# Changes to a minibinder against an Anoxybacillus DUF4318 protein

The target is a DUF4318 domain-containing protein from Anoxybacillus.

Target sequence: MFNHIFESNRKRKIVVELDERYFDKKSLMYAVVQHFTNEGKQCEMIDVNTLLLDGKKYYVYETNVAATYCPPVQRAVLTEI

Starting binder sequence: SIPLSKREQRQVNSAAAIIVHMVDKGNSIDSIVNEFRLMFGGPLKVAKHGKAMALRSIEKVKRLVDYSSPKAREIVRRMRAIVASN

Structure prediction before any mutation:
């Protein structure tokens, strides 16, 4: 019981900065899967918002790195489920 | 030509993709040119490779759009003019 309480809130995040920019979630997810496959990792899409990476399940969302008056860079953030 | 960093190349790629997306969606020439100005206004003035990045973004747009279109030609012409005036 105590071990369960102490471990409950840890989540891993992985950030992938993308070489291109994608305007739909499925294309974004394919790009993320390709990124990890190119790194030699086992990666596959489970559904439009989740993927399996080396046996672990991640929720994927998009963010952007931009300042005002600067071309934005697209990022995918993987949060362990 | 000037070698761009990985981040700078990603910015070039992203800027080009946004412009092409706006063209594909049927946005007006004025809206598209204004978006280019907003993305590169700072870089053209102060970024280490701002002019090179803007020019490479324009060339990538030109390669990806239907450049036989008078609309596409006008967009590219106006983007080039923005770079040249800085």
């Amino acid at each position: 019981m105590f071990n369960h309480i102490f471990e409950s809130n840890r989540k891993r995040k992985i950030v992938v900065e993308l070489d291109e920019r994608y305007f739909d979630k499925k294309s974004l997810m394919y790009a993320v899967v390709q990124h990890f496959t190119n790194e030699g990792k086992q990666c596959e899409m489970i559904d439009v918002n989740t993927l399996l990476l080396d046996g672990k399940k991640y929720y994927v969302y998009e963010t952007n790195v931009a300042a005002t008056y600067c071309p934005p860079v697209q990022r995918a953030v993987l949060t362990e489920i | 030509s000037i070698p761009l960093s990985k981040r700078e190349q990603r910015q070039v790629n992203s800027a080009a993709a946004i412009i092409v997306h706006m063209v594909d969606k049927g946005n007006s020439i004025d809206s598209i040119v204004n978006e280019f100005r907003l993305m590169f206004g700072g870089p053209l003035k102060v970024a280490k490779h701002g002019k090179a990045m803007a020019l490479r973004s324009i060339e990538k747009v030109k390669r990806l759009v239907d450049y036989s279109s008078p609309k596409a030609r006008e967009i590219v012409r106006r983007m080039r003019a923005i770079v040249a005036s800085n």

All structures and effects on binding described here are computed predictions, not laboratory measurements.

## R10L

Binder Arg10, in helix 1, lies against the target's Glu17, Leu18, Asp19 and Val73 and forms salt bridges with both acids. As far as binding goes, R10L is predicted to be strongly detrimental. Leucine reaches only Asp19 and Val73, and binder Ser14 loses its hydrogen bond to target Arg21. This acidic patch probably needs a long, positive side chain.

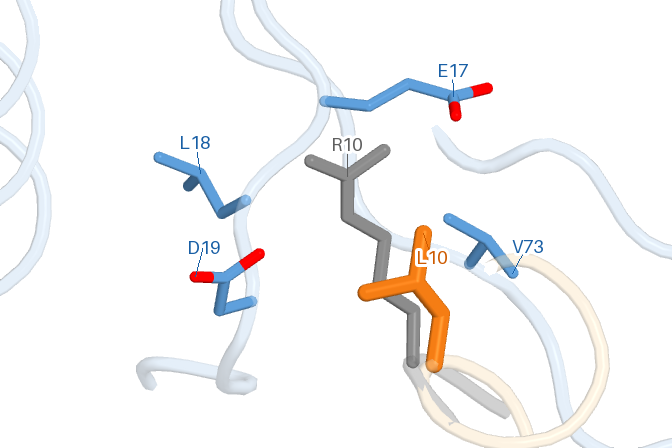
R10L beside target Glu17, Leu18, Asp19 and Val73, with the old side chain gray, the new one orange and target residues blue. Dashes in these pictures mark polar contacts in a single prediction; the text goes by what most predictions agree on, which may be fewer bonds.

## R7V and M39V

Binder Arg7 forms a salt bridge with target Glu17. Met39, in helix 2, rests on the target's loop residues Pro71 and Pro72 and makes a backbone hydrogen bond with Cys70. If both changes were made, binding would probably be severely compromised. Val7 has no lasting contact and Val39 keeps only Pro71, so either could be responsible.

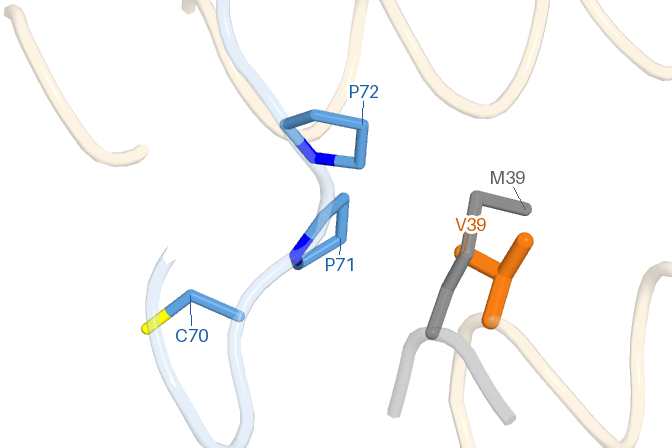
M39V with target Cys70, Pro71 and Pro72.

## M39F

This mutant places an aromatic ring where binder Met39 meets the target's Cys70 to Pro72. Under M39F, predicted affinity goes down. Phe39 retains only Pro71, and binder Ile18 loses target Pro72. A rigid ring may fit this loop less well than flexible methionine.

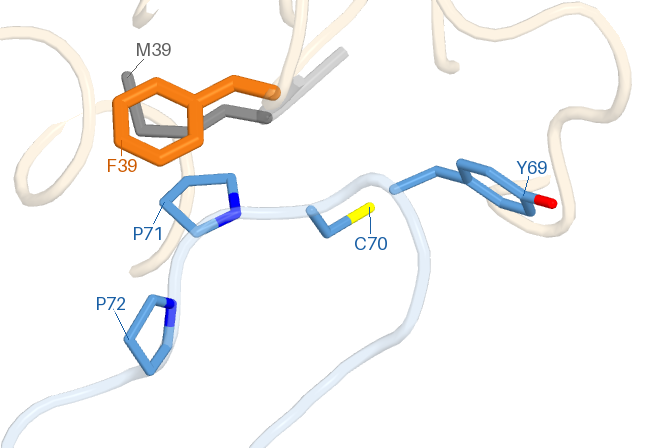
M39F with target Tyr69, Cys70, Pro71 and Pro72.

## I18R and M39A

Binder Ile18, in helix 1, contacts the target's Arg21, Phe23 and Pro72, the last shared with Met39. For binding, I18R with M39A is predicted to be highly detrimental. The mutant cannot be placed reliably on the target, so its contacts are unknown. Positive charge near target Arg21 and lost hydrophobic bulk are both plausible causes.

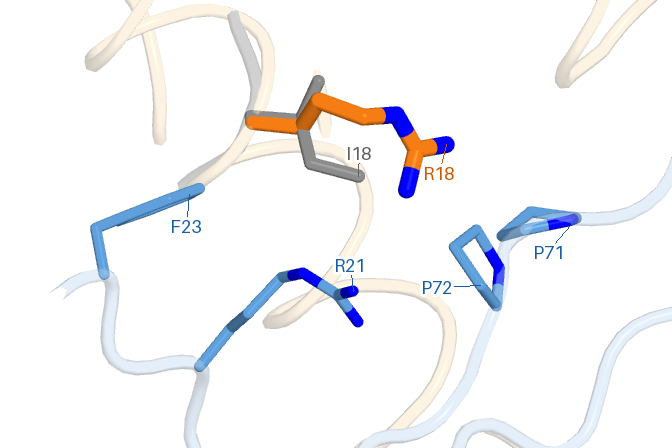
I18R, with the mutant laid onto the earlier design's pose, near target Arg21, Phe23, Pro71 and Pro72.

## P43F

Binder Pro43, in helix 2, touches target Cys70. If P43F were made, binding would probably be compromised. Phenylalanine keeps Cys70 and adds Pro71, so the contacts do not explain the decline. Proline's restraint on the backbone may matter more than added surface.

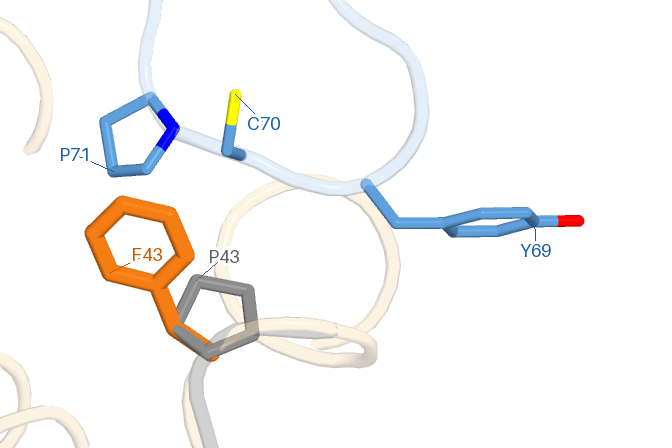
P43F with target Tyr69, Cys70 and Pro71.

## K6R and M39F

Binder Lys6, in helix 1, has no stable target contact, while Met39 holds the Cys70 loop. Under K6R with M39F, computed affinity goes down. Arg6 reaches target Met1 and forms a salt bridge with Asp19, but Phe39 again keeps only Pro71. The result resembles M39F alone, suggesting that the new salt bridge does not compensate.

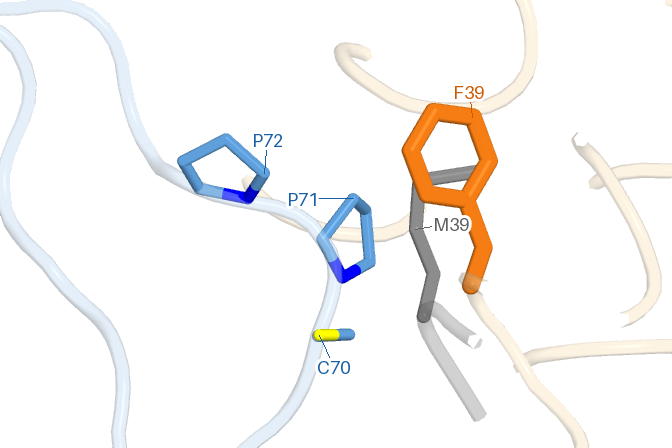
M39F, in the K6R double mutant, with target Cys70, Pro71 and Pro72.

## G41S

Binder Gly41, in helix 2, makes no persistent contact with the target. As far as binding goes, G41S is predicted to be beneficial, and this mutant replaces the starting design as the running best. Ser41 only grazes target Tyr69, too little to explain the gain. Serine is less flexible than glycine and may steady the segment facing that loop.

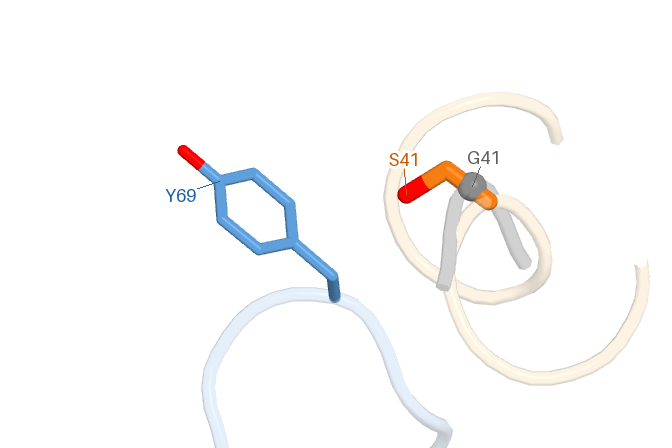
G41S near target Tyr69.

## R7M and Q11S

In the running best, binder Arg7 lies against target Val65, and Gln11 contacts Pro71 and hydrogen-bonds to its backbone. If R7M and Q11S were made, binding would probably be greatly weakened. Met7 shifts to Val73, while Ser11 keeps the interactions with Pro71. Elsewhere, binder Pro43 and Val46 gain target Tyr69, but the Arg10 salt bridge to Glu17, the Ile18 contact with Pro72 and the Met39 bond to Cys70 disappear. The binder may sit differently, though neither change can be singled out.

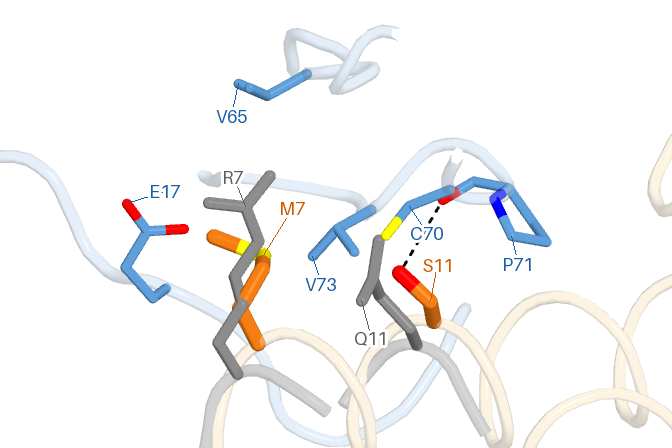
Q11S and R7M with target Glu17, Val65, Cys70, Pro71 and Val73.

## M39V

Binder Met39 now contacts target Pro71 and still bonds to the Cys70 backbone. Under M39V alone, predicted affinity goes down sharply. Valine keeps Pro71 but loses the bond, and binder Ile18 loses target Phe23. A short, branched side chain probably seats helix 2 poorly, which could also account for the earlier result with R7V.

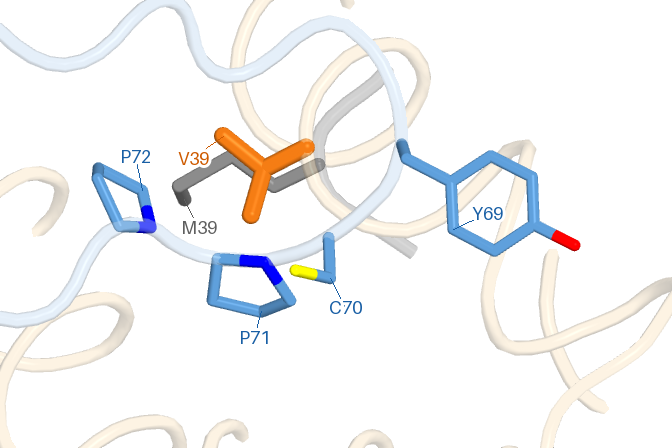
M39V with target Tyr69, Cys70, Pro71 and Pro72.

## H21R

Binder His21, in helix 1, rests against target Phe23. For binding, H21R is predicted to be detrimental. Arginine also touches Phe23, so the contacts give no clear reason. A compact ring may suit this aromatic partner better than a long, charged chain.

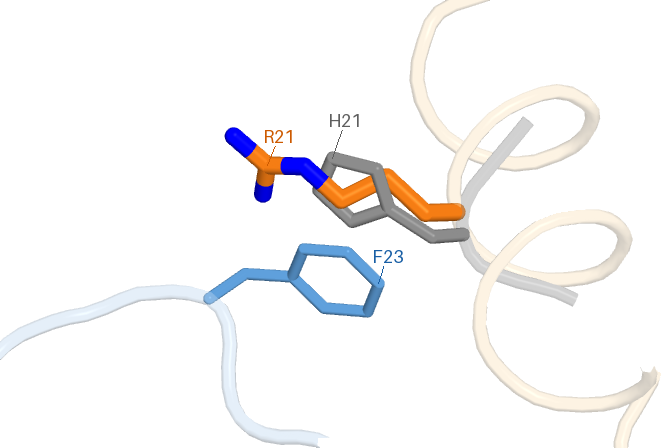
H21R beside target Phe23.

## M39Y and A81E

Binder Met39 adjoins target Cys70 and Pro71, whereas Ala81, in helix 4, has no regular target contact. If M39Y and A81E were made, binding would probably be badly compromised. Tyr39 touches Cys70, Pro71 and Pro72, yet the backbone bond to Cys70 is lost, as is one between binder Gly42 and target Tyr69. Glu81 remains off the interface. Tyrosine is the likelier cause, although it is not tested alone.

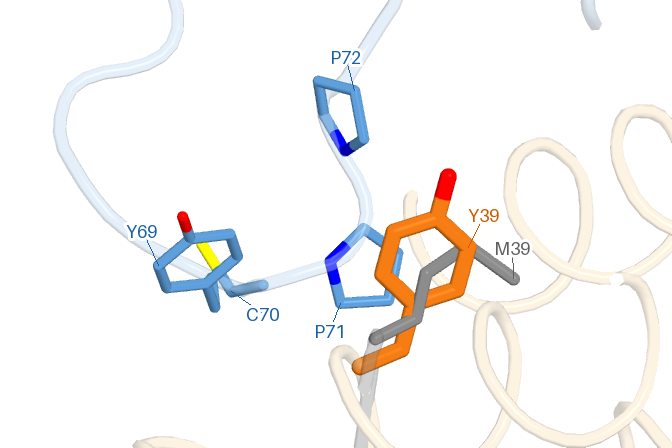
M39Y with target Tyr69, Cys70, Pro71 and Pro72.

## R7Y

Binder Arg7 contacts Val65 on a target strand. Under R7Y, predicted affinity holds about steady, and the running best is retained. Tyrosine lies against Val73 instead, suggesting that arginine is not essential here. The bond between binder Met39 and target Cys70 also disappears, so its loss alone may not explain the results at position 39.

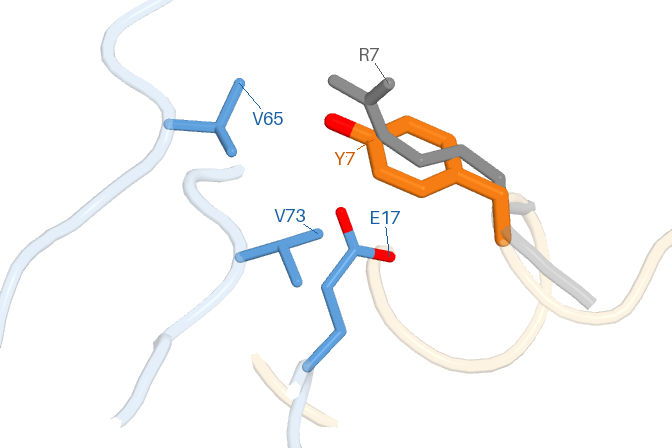
R7Y with target Glu17, Val65 and Val73.

## M39F with Ser41 present

Phenylalanine again replaces binder Met39 beside target Cys70 and Pro71, this time in the G41S background. As far as binding goes, the change is predicted to be strongly detrimental. Phe39 keeps only Pro71. Binder Pro43 gains target Tyr69, but Gly42 loses its bond to that residue, Gln11 its side-by-side contact with Pro71, and Ile18 its contact with Pro72. The ring appears to disturb how both helices meet the loop.

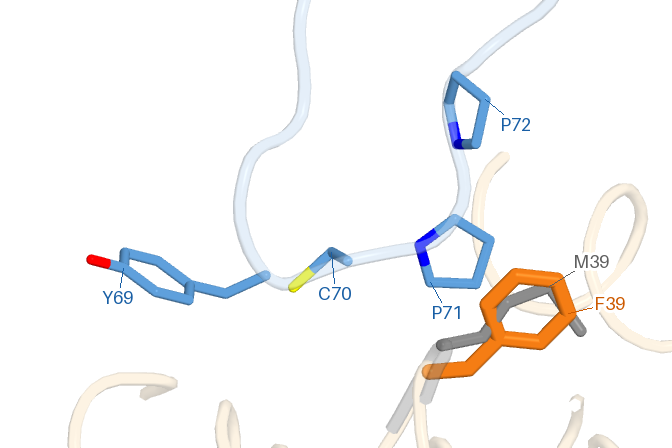
M39F in the G41S background, with target Tyr69, Cys70, Pro71 and Pro72.

## A15I

Binder Ala15, in helix 1, sits against target Pro71. If A15I were made, binding would probably be much weaker. Isoleucine still touches Pro71, but binder Gln11 loses all its interactions with that residue and Ile18 loses Pro72. The added bulk likely holds helix 1 away from the loop.

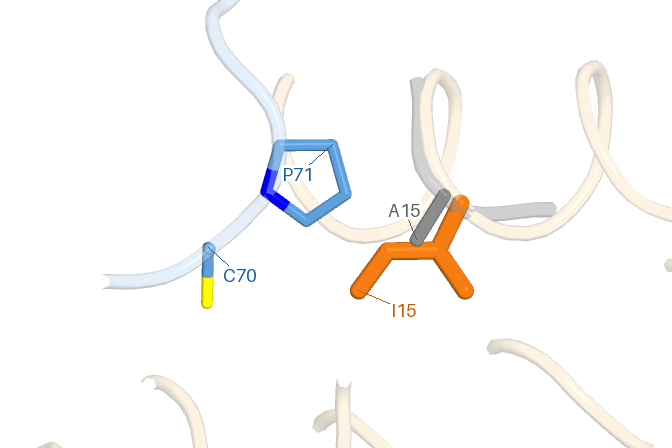
A15I with target Cys70 and Pro71.

## F40L

Binder Phe40, in helix 2, also meets target Pro71. Under F40L, computed affinity falls steeply. Leucine makes no lasting contact, and binder Gln11 and Ile18 lose target Pro71 and Phe23, respectively. Aromatic faces stack well against proline rings, and the smaller leucine probably cannot supply that support.

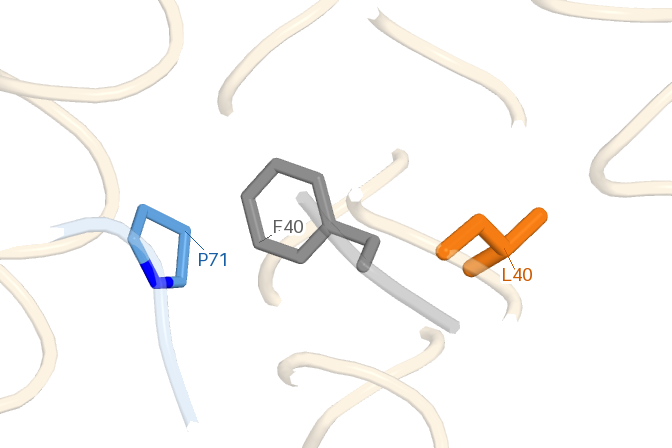
F40L near target Pro71.

## S14Q and A15G

Binder Ser14 contacts target Arg21 and hydrogen-bonds to it and to the Pro72 backbone, while Ala15 touches Pro71. For binding, S14Q with A15G is predicted to be beneficial, and this mutant becomes the running best.

Gln14 keeps the bond to Arg21, trades the Pro72 bond for bonds to the backbones of Leu18, Glu20 and Gln74, and nestles against Glu20, Arg21, Val73 and Gln74. Gly15 only brushes Pro71, and binder Gln11 loses its hydrogen bond there. Glutamine's longer reach and its amide, both donor and acceptor, plausibly drive the gain, but glycine's share is not isolated.

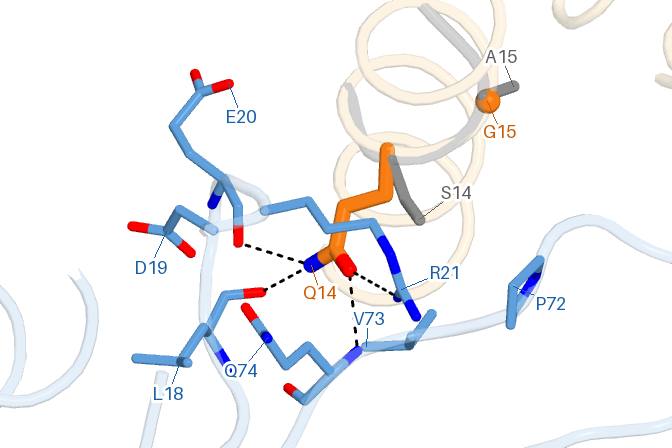
S14Q and A15G with target Leu18, Asp19, Glu20, Arg21, Pro72, Val73 and Gln74.

## L38K

Binder Leu38, in helix 2, makes only glancing contact with target Tyr69 and Cys70. If L38K were made, binding would probably be about the same, so the change is not carried forward. Lysine skims the same residues, consistent with a tolerant position at the interface edge.

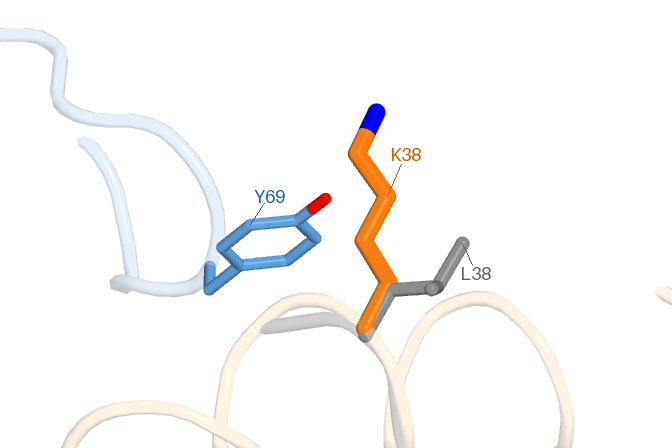
L38K near target Tyr69.

## What the predictions favor

The best design carries S14Q, A15G and G41S. It has a confidently modelled interface and is predicted to bind far better than the starting design.

Final binder sequence: SIPLSKREQRQVNQGAAIIVHMVDKGNSIDSIVNEFRLMFSGPLKVAKHGKAMALRSIEKVKRLVDYSSPKAREIVRRMRAIVASN

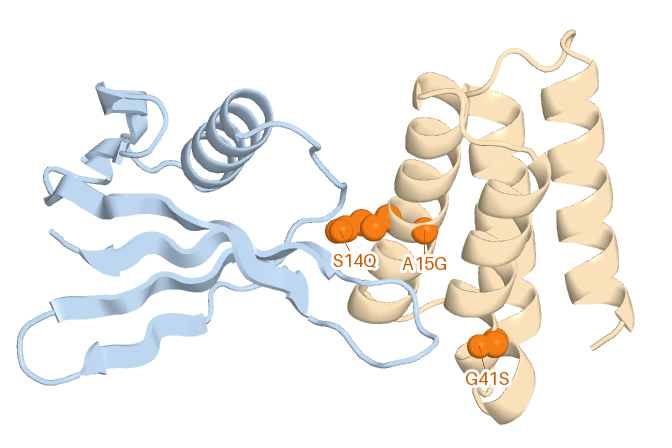
The final complex, with the target pale blue, the binder pale orange and side chains that differ from the start as orange spheres.

On the target's polar patch, the predictions favor binder Arg10 against Glu17 and Asp19, and Gln14, tested only with Gly15, reaching the backbone around Leu18, Glu20 and Gln74. Binder Asn13 bonds to the Asp19 backbone and Lys60 pairs with Glu20, though neither is varied. Target Phe23 is covered by binder Ala17, Ile18 and His21, with histidine preferred over arginine.

The target's Tyr69 to Pro72 loop appears to require a close fit: flexible methionine at binder position 39, an aromatic ring at 40, serine rather than glycine at 41, proline at 43 and a very small residue at 15. Positions 7 and 38 tolerate tyrosine and lysine, respectively.

The predictions argue against removing the charge at 10, adding bulk at 15 or 43, shrinking Phe40, or replacing Met39 with branched or aromatic residues. Extra contacts with this loop bring no predicted benefit in several mutants, so preserving the fit of both helices appears to matter more.